# Substitutions in a minibinder against UPF0303 protein R02983

The target was UPF0303 protein R02983.

Target sequence: MNIDNDLRRIALQEQQLQFERFDLDTAWKLGATLRRMAGERKLGCVIDITLYSMQVFYAALDGATPDNPNWVRRKRNTVFRLFKSSYATGLSLLKQQTNLQAKLGLPDAEFAAHGGSFPIVVKGTGCIGAVTVSGLPQREDHNLVVEALAELLGADHDALKLES

Starting binder sequence: GLSAAEANKKQLELLAALDASIKAFVAFAKKYNSLDDPEKFDRLWDQFSKDWSAASQNRKRYGHKFTEAVKKKYDDAVEKIVRKLNEVKF

This is the structural model for those sequences.
Amino acid sequence: MNIDNDLRRIALQEQQLQFERFDLDTAWKLGATLRRMAGERKLGCVIDITLYSMQVFYAALDGATPDNPNWVRRKRNTVFRLFKSSYATGLSLLKQQTNLQAKLGLPDAEFAAHGGSFPIVVKGTGCIGAVTVSGLPQREDHNLVVEALAELLGADHDALKLES
Amino acid sequence: GLSAAEANKKQLELLAALDASIKAFVAFAKKYNSLDDPEKFDRLWDQFSKDWSAASQNRKRYGHKFTEAVKKKYDDAVEKIVRKLNEVKF
Repeated sequence: MNIDNDLRRIALQEQQLQFERFDLDTAWKLGATLRRMAGERKLGCVIDITLYSMQVFYAALDGATPDNPNWVRRKRNTVFRLFKSSYATGLSLLKQQTNLQAKLGLPDAEFAAHGGSFPIVVKGTGCIGAVTVSGLPQREDHNLVVEALAELLGADHDALKLES
Repeated sequence: GLSAAEANKKQLELLAALDASIKAFVAFAKKYNSLDDPEKFDRLWDQFSKDWSAASQNRKRYGHKFTEAVKKKYDDAVEKIVRKLNEVKF
């Protein structure tokens, strides 16, 4: 609930949830993990994994709307530009009392600083893409992505998850 | 420049406007997605952004003259904004 607590936890998530390698099989496994979690919980959302110019996973679940892919693209573009999760970016901008257009000249039509997109980082290389969910309340979009990353990477989700 | 009394009164008015605009945006955004009425979605978001900027600007300029109660109301408003925005499906 506190901005600073969420930002602190997201910084830890971004530091810890990185890959030694990320190939197309990894993209499938991450996407399938998200699709399973969302399906089991009957969540109406879309799931995207994009490695810069190549979309390598996409799924839409019952309850998704045509608005969801537009939010995916805009949230993903923010990650590609800033190499930070779109939730952390949104919280930071709120704290600084500014927005993407005013601070960075990034138009709302193409960028969104709202939760749900998370950088795919390979150690030694950097950010190579993003994994994105849209269709849930924005903090929950972010949380689902983090949970799936933690499961896939064998990380301690309880240590990394945002506080209630 | 504004006196302490004027600056504090203005901040309370700006925070009331901000509270109304974040509530209006979130009430709309929870019921309708951005494709249902994109112009209204953008207008309500822009009004919220404008109201936040005004309260933030007044705090930046006159915050040293604010009572502790008015300083706390700004901090409480920021926390409420985050909770309200977290109700929206972006």

All structures and binding outcomes described here were computed, not measured.

## The binder's C-terminus and second helix

The W52S/E87V/F90Q variant was predicted to bind far worse than the starting design, which remained the baseline. Before substitution, binder W52, in helix 2, lay against target L94 and Q97, while binder E87, in helix 3, only grazed target P137. The binder's terminal F90 nestled among target W71, H114 and Q138, with its backbone hydrogen-bonded to K75 and S134. The variant could not be placed reliably on the target, and the loss could not be assigned to any one substitution.

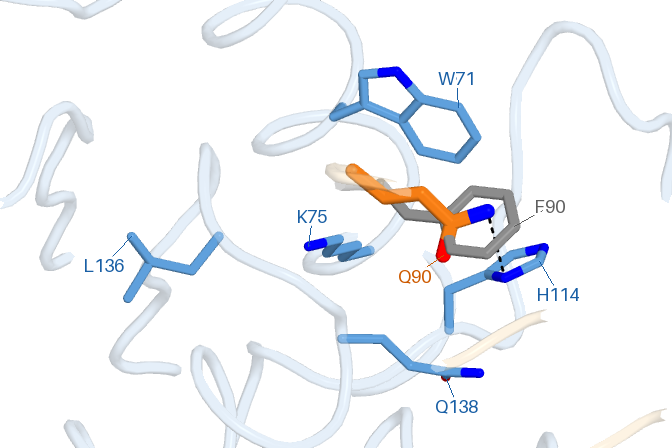
Binder F90Q beside target W71, K75, H114 and Q138, with the old side chain in gray, the new one in orange and target residues in blue. These views use one predicted model apiece and draw its polar contacts as dashes; the discussion ignores those that don't recur across predictions.

Against the baseline, F90T lost heavily on predicted binding. Threonine kept the contacts of phenylalanine and added hydrogen bonds to target K75, D141 and the L136 backbone. Elsewhere, however, binder F41 left target W71, and the backbone hydrogen bonds from binder S34 to target D67 and from binder V88 to target Q138 disappeared. Extra polar contacts apparently could not replace a large aromatic ring at this site.

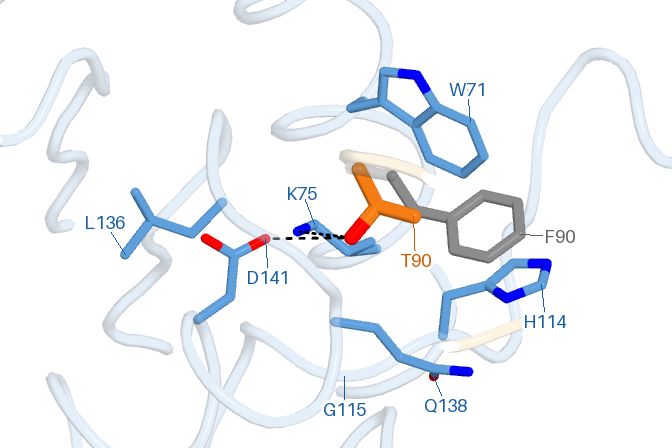
Binder F90T with target W71, K75, H114, L136, Q138 and D141.

For W45L/S56N/N86R, the prediction was much weaker binding. In the baseline, binder W45 and S56, both in helix 2, rested against target H114 and Q97, respectively. Binder N86, in helix 3, hydrogen-bonded to target Y87 and Q138 and touched R139. An arginine there might have been repelled by target R139, but the variant gave no dependable bound structure, and the other substitutions could also have contributed.

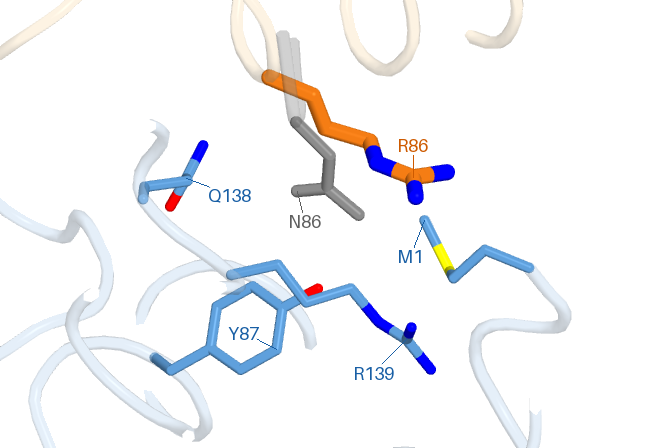
Binder N86R with target M1, Y87, Q138 and R139.

The predicted affinity of W52H was an improvement over the baseline, and the substitution was carried forward. Histidine preserved the packing of tryptophan against target L94 and Q97. In the binder's third helix, V78 gained contact with target L94, and E79 met target I3 and hydrogen-bonded to its backbone, although binder Y74 lost its hydrogen bond to target Q97. The smaller ring may have let the neighboring helix settle more favorably against the target.

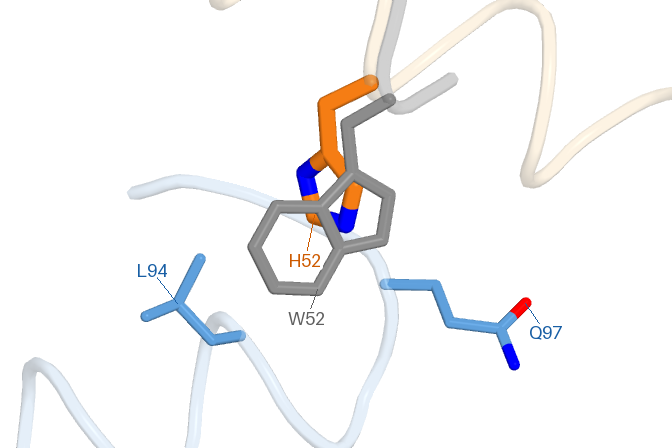
Binder W52H with target L94 and Q97.

## The binder's loops and third helix

The binder bearing I81V, K89I and F90Y fell far short of the W52H baseline in predicted binding. Binder I81, in helix 3, had contacted target L94, while binder K89, in the terminal loop, had lain along target G135, L136 and P137. No credible pose emerged for the variant. A shorter side chain at 81, a branched one at 89 or an added hydroxyl on the ring at 90 could each have disturbed the fit, but their effects were not separated.

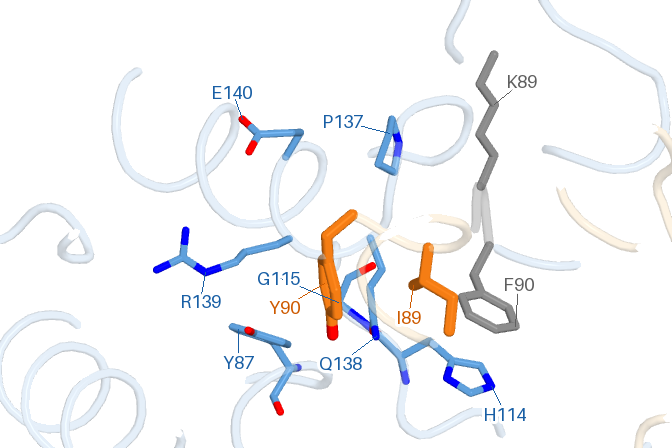
Binder F90Y and K89I, superimposed on the earlier design's pose, with target Y87, H114, P137, Q138 and R139.

With L35T, the binder was expected to grip the target about as well as before, and leucine was retained. Binder L35, in the loop preceding helix 2, touched target P66 and D67. The smaller, polar threonine reached only D67, while binder N33 picked up a contact with target T65. The packing against P66 therefore seemed either dispensable or easily offset.

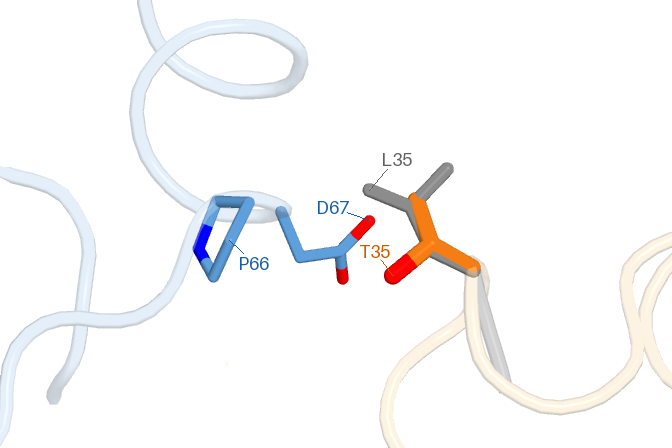
Binder L35T with target P66 and D67.

The F90V variant was predicted to bind far worse and was dropped. Valine still touched target W71 and Q138, kept the backbone hydrogen bonds to K75 and S134 and added one to L136, but it no longer reached H114. Binder N86 also lost its hydrogen bond to target Y87, and binder V78 and R83 parted from target L94 and M1, respectively. A small nonpolar side chain probably filled the site too poorly to keep helix 3 seated.

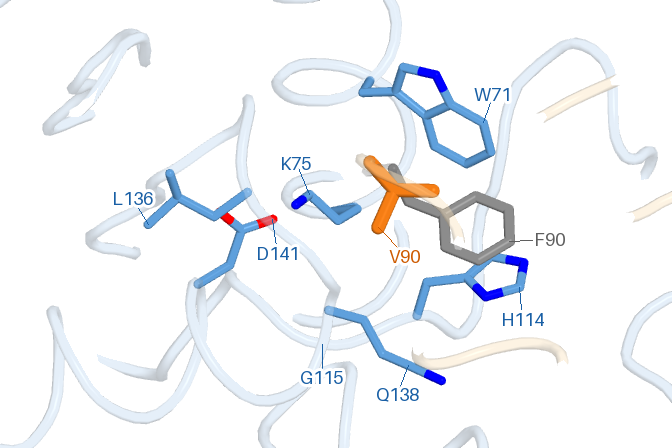
Binder F90V with target W71, K75, H114, L136 and Q138.

Compared with the baseline, N86L lost by a wide margin on computed binding. Leucine lay against target M1, Y87 and R139, but its side chain could not reproduce the hydrogen bonds of asparagine to Y87 and Q138. Binder V78 and E79 also lost their respective contacts with target L94 and I3. New hydrogen bonds from binder Y74 to target Q97 and from the binder L85 backbone to target Q138 did not compensate. Since leucine and asparagine are similar in size, the result suggested a need for a well-placed amide.

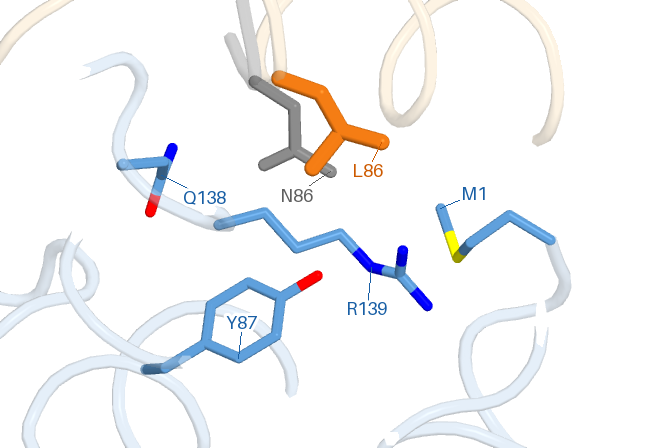
Binder N86L with target M1, Y87, Q138 and R139.

For R59Y/E79R/L85K, the likely result was far worse binding. Binder R59, in helix 2, had only skimmed target Q97, and tyrosine found no stable partner. In helix 3, arginine at 79 gave up the packing and hydrogen bond of glutamate with target I3 and merely brushed M1. Lysine at 85 replaced faint contacts to target L94 and Q138 with equally faint ones to A113, H114 and Q138. Binder R83, N86 and F90 also lost interactions with target M1, Y87 and Q138, respectively. The added positive charges may have unsettled this helix, although no single substitution could be blamed.

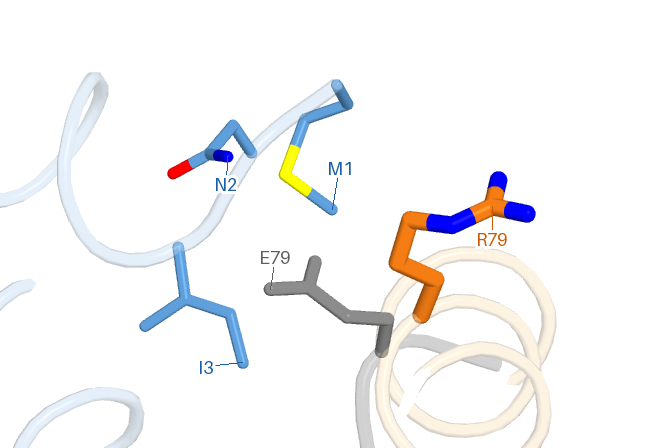
Binder E79R with target M1, N2 and I3.

The predicted affinity of F90I showed a steep decline from the baseline. Isoleucine touched the same target residues as phenylalanine, kept its backbone hydrogen bonds and added one to target L136, so the local contacts did not explain the result. Farther away, hydrogen bonds from binder E79, N86 and V88 to target I3, Y87 and Q138, respectively, were lost. Together with threonine and valine, isoleucine suggested that a β-branched side chain, polar or not, was a poor substitute for the flat ring.

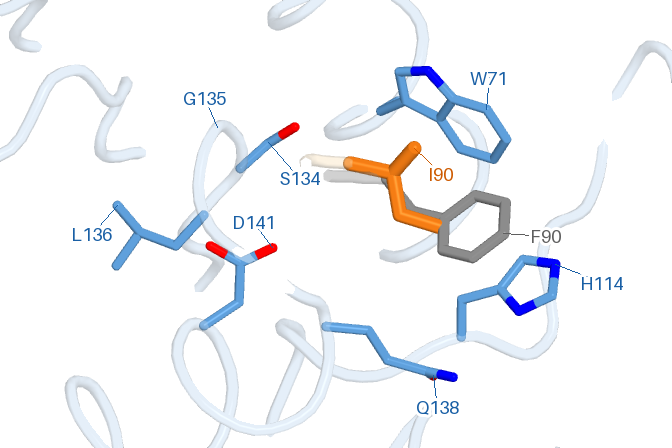
Binder F90I with target W71, H114, S134, L136 and Q138.

The binder bearing L35Y performed like the baseline in the predictions and was not kept. Tyrosine rested against target P66 and D67 just as leucine had. With threonine also making little difference, this loop position appeared tolerant of changes in both size and polarity.

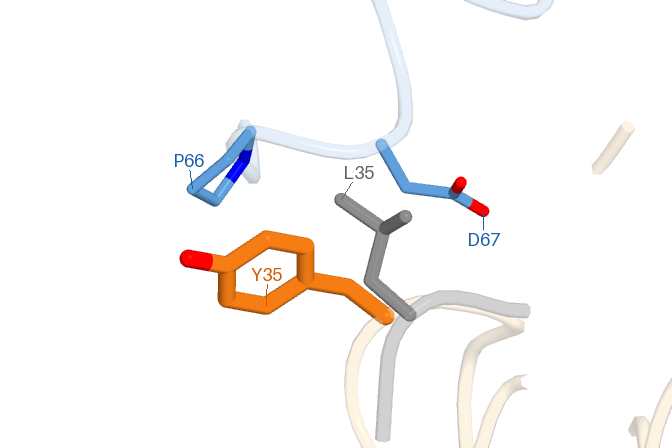
Binder L35Y with target P66 and D67.

With L85E, the binder was predicted to hold the target far more weakly. Leucine had made only glancing contact with target L94 and Q138, whereas glutamate hydrogen-bonded to target H114. The contacts of helix 2 also shifted: binder H52 moved from target L94 to T98, and binder S53 and S56 formed hydrogen bonds to target N99 and the Q97 backbone, respectively. Binder E79 lost its hydrogen bond to target I3. The cost of partly burying a charge, together with this rearrangement, may have outweighed the new bonds.

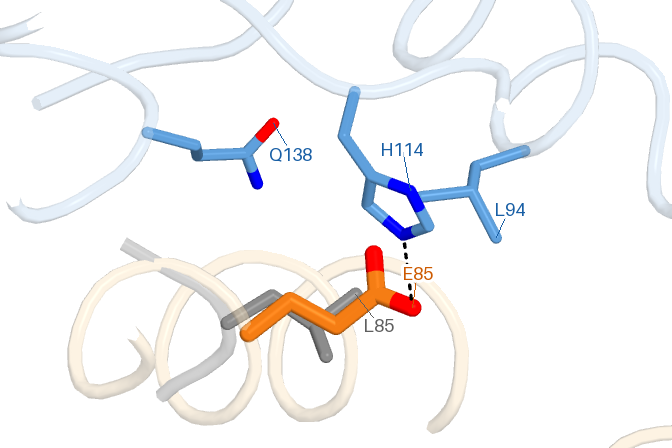
Binder L85E with target L94, H114 and Q138.

## The surfaces around target W71 and Q97

The F41W variant was predicted to bind better and became the baseline, now carrying F41W and W52H. In helix 2, both the old phenylalanine and the new tryptophan leaned against target W71, so the gain involved no new partner. The broader indole ring may have covered more of that target tryptophan, which also contacted binder F90.

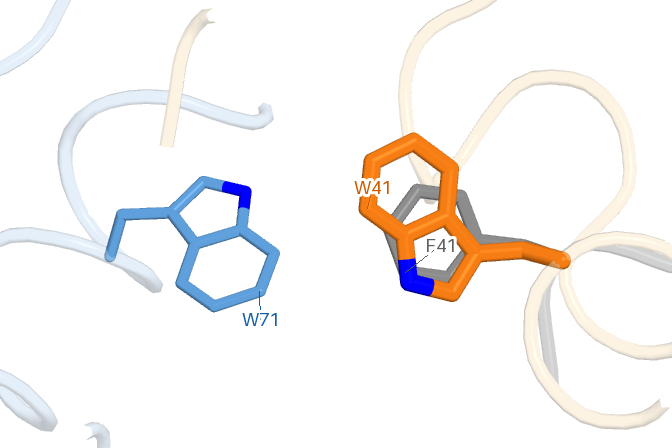
Binder F41W with target W71.

Against this baseline, S53V/S56G/Y74N won on predicted binding, and all three substitutions were carried forward. In helix 2, binder S53 had lacked a lasting contact, whereas valine reached target T98 and A102. Glycine at 56 gave up most of the contact of serine with target Q97, and asparagine at 74, in helix 3, hydrogen-bonded to Q97 where tyrosine had only packed. Binder W45 gained a hydrogen bond to target D108, although binder D46 also came close to that like-charged residue and binder I81 left target L94. New nonpolar packing and a less crowded, polar setting for Q97 were both plausible causes, but no substitution was tested alone.

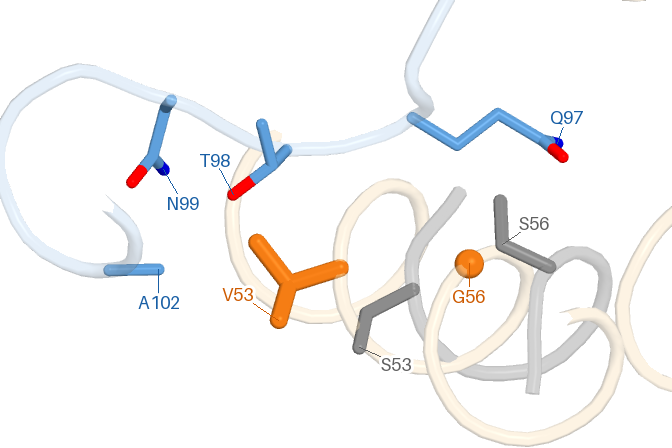
Binder S53V and S56G with target Q97, T98, N99 and A102.

## The target's N-terminus and the site around Q138

For R83G, the prediction was essentially no change in binding, and arginine stayed in the baseline. Binder R83, in helix 3, had lain against target M1, while glycine made no persistent contact. This interaction with the very end of the target chain apparently contributed little.

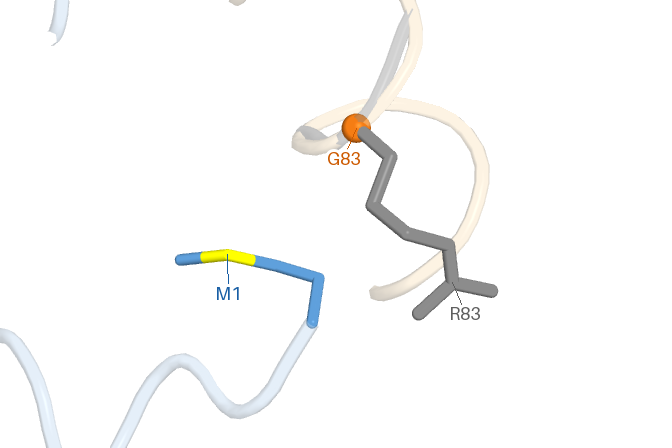
Binder R83G with target M1.

The computed affinity of E79D showed no real departure from the baseline, which kept glutamate. Binder E79 had packed against target I3 and hydrogen-bonded to its backbone, whereas the shorter aspartate scarcely reached it. These contacts thus seemed dispensable in this background, at least when the negative charge was preserved.

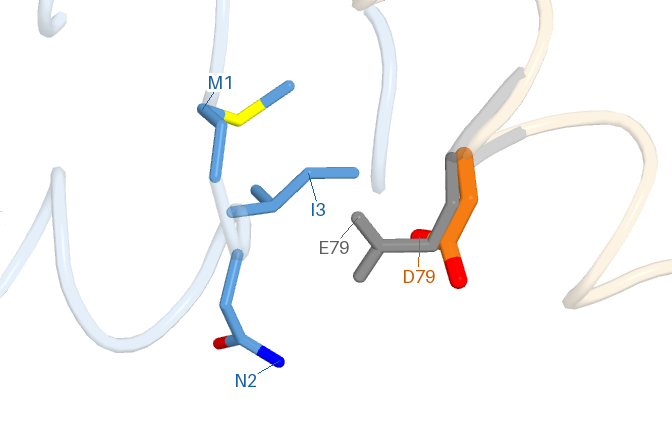
Binder E79D with target M1, N2 and I3.

The binder bearing E79H, L85F and F90S greatly underperformed the baseline in the predictions. The original residues had engaged target I3, target L94 and the site formed by target W71, H114 and Q138, respectively. The variant's placement was too uncertain for its contacts to be read. Removal of the ring at 90 was a reasonable suspect, given the single substitutions there, but the changes at 79 and 85 could have added to the loss.

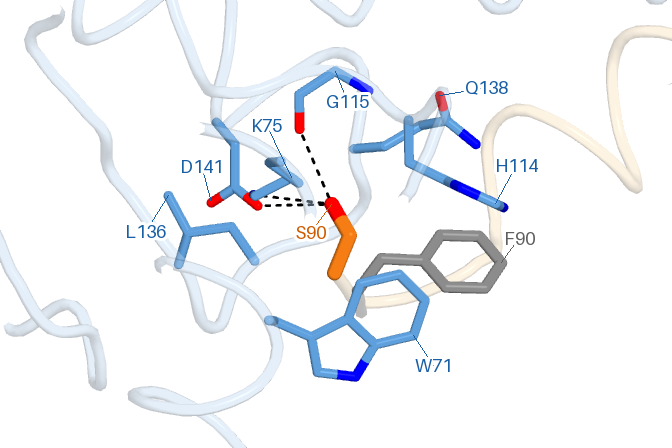
Binder F90S with target W71, K75, H114 and Q138.

With N86Q, the binder's modelled grip on the target was far weaker, and the substitution was rejected. Asparagine had hydrogen-bonded to target Y87 and Q138 while resting against R139, but the glutamine variant yielded no trustworthy pose. Glutamine carries the same amide on a side chain longer by one methylene group, which suggested that the site depended on exact reach as well as polarity.

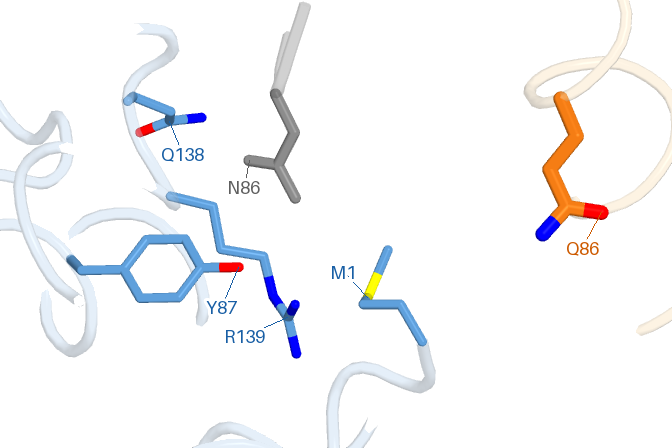
Binder N86Q, superimposed on the earlier design's pose, with target M1, Y87, Q138 and R139.

## The interface as a whole

The best design carried F41W, W52H, S53V, S56G and Y74N. It was predicted to bind far better than the starting design, and its interface was modelled with confidence.

Final binder sequence: GLSAAEANKKQLELLAALDASIKAFVAFAKKYNSLDDPEKWDRLWDQFSKDHVAAGQNRKRYGHKFTEAVKKKNDDAVEKIVRKLNEVKF

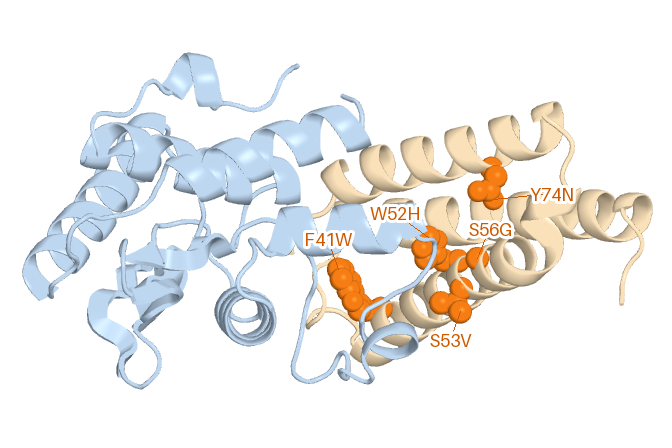
The whole final complex, with the target in pale blue, the binder in pale orange and side chains that differ from the start as orange spheres.

The predictions favored a binder anchored through its C-terminal region, with phenylalanine at 90 against target W71, H114 and Q138, and asparagine at 86 hydrogen-bonded to target Y87 and Q138. Leucine was preferred to glutamate at 85, beside target L94. Modelled binding improved with a larger aromatic ring at binder position 41, against target W71, and a smaller one at 52, against target L94 and Q97. Valine at 53, facing target T98 and A102, was favored as part of a set with glycine at 56 and asparagine at 74, both near target Q97.

Binder positions 35 and 83 tolerated the replacements tried, and 79 accepted a shorter acid. The changes to avoid, according to the predictions, were small or β-branched residues at 90, a nonpolar or longer side chain at 86, and a negative charge at 85, where a positive charge was also suspect. Several such variants gained hydrogen bonds and still fared far worse, so the predictions favored preserving the shape and fit of these anchors over adding polar contacts.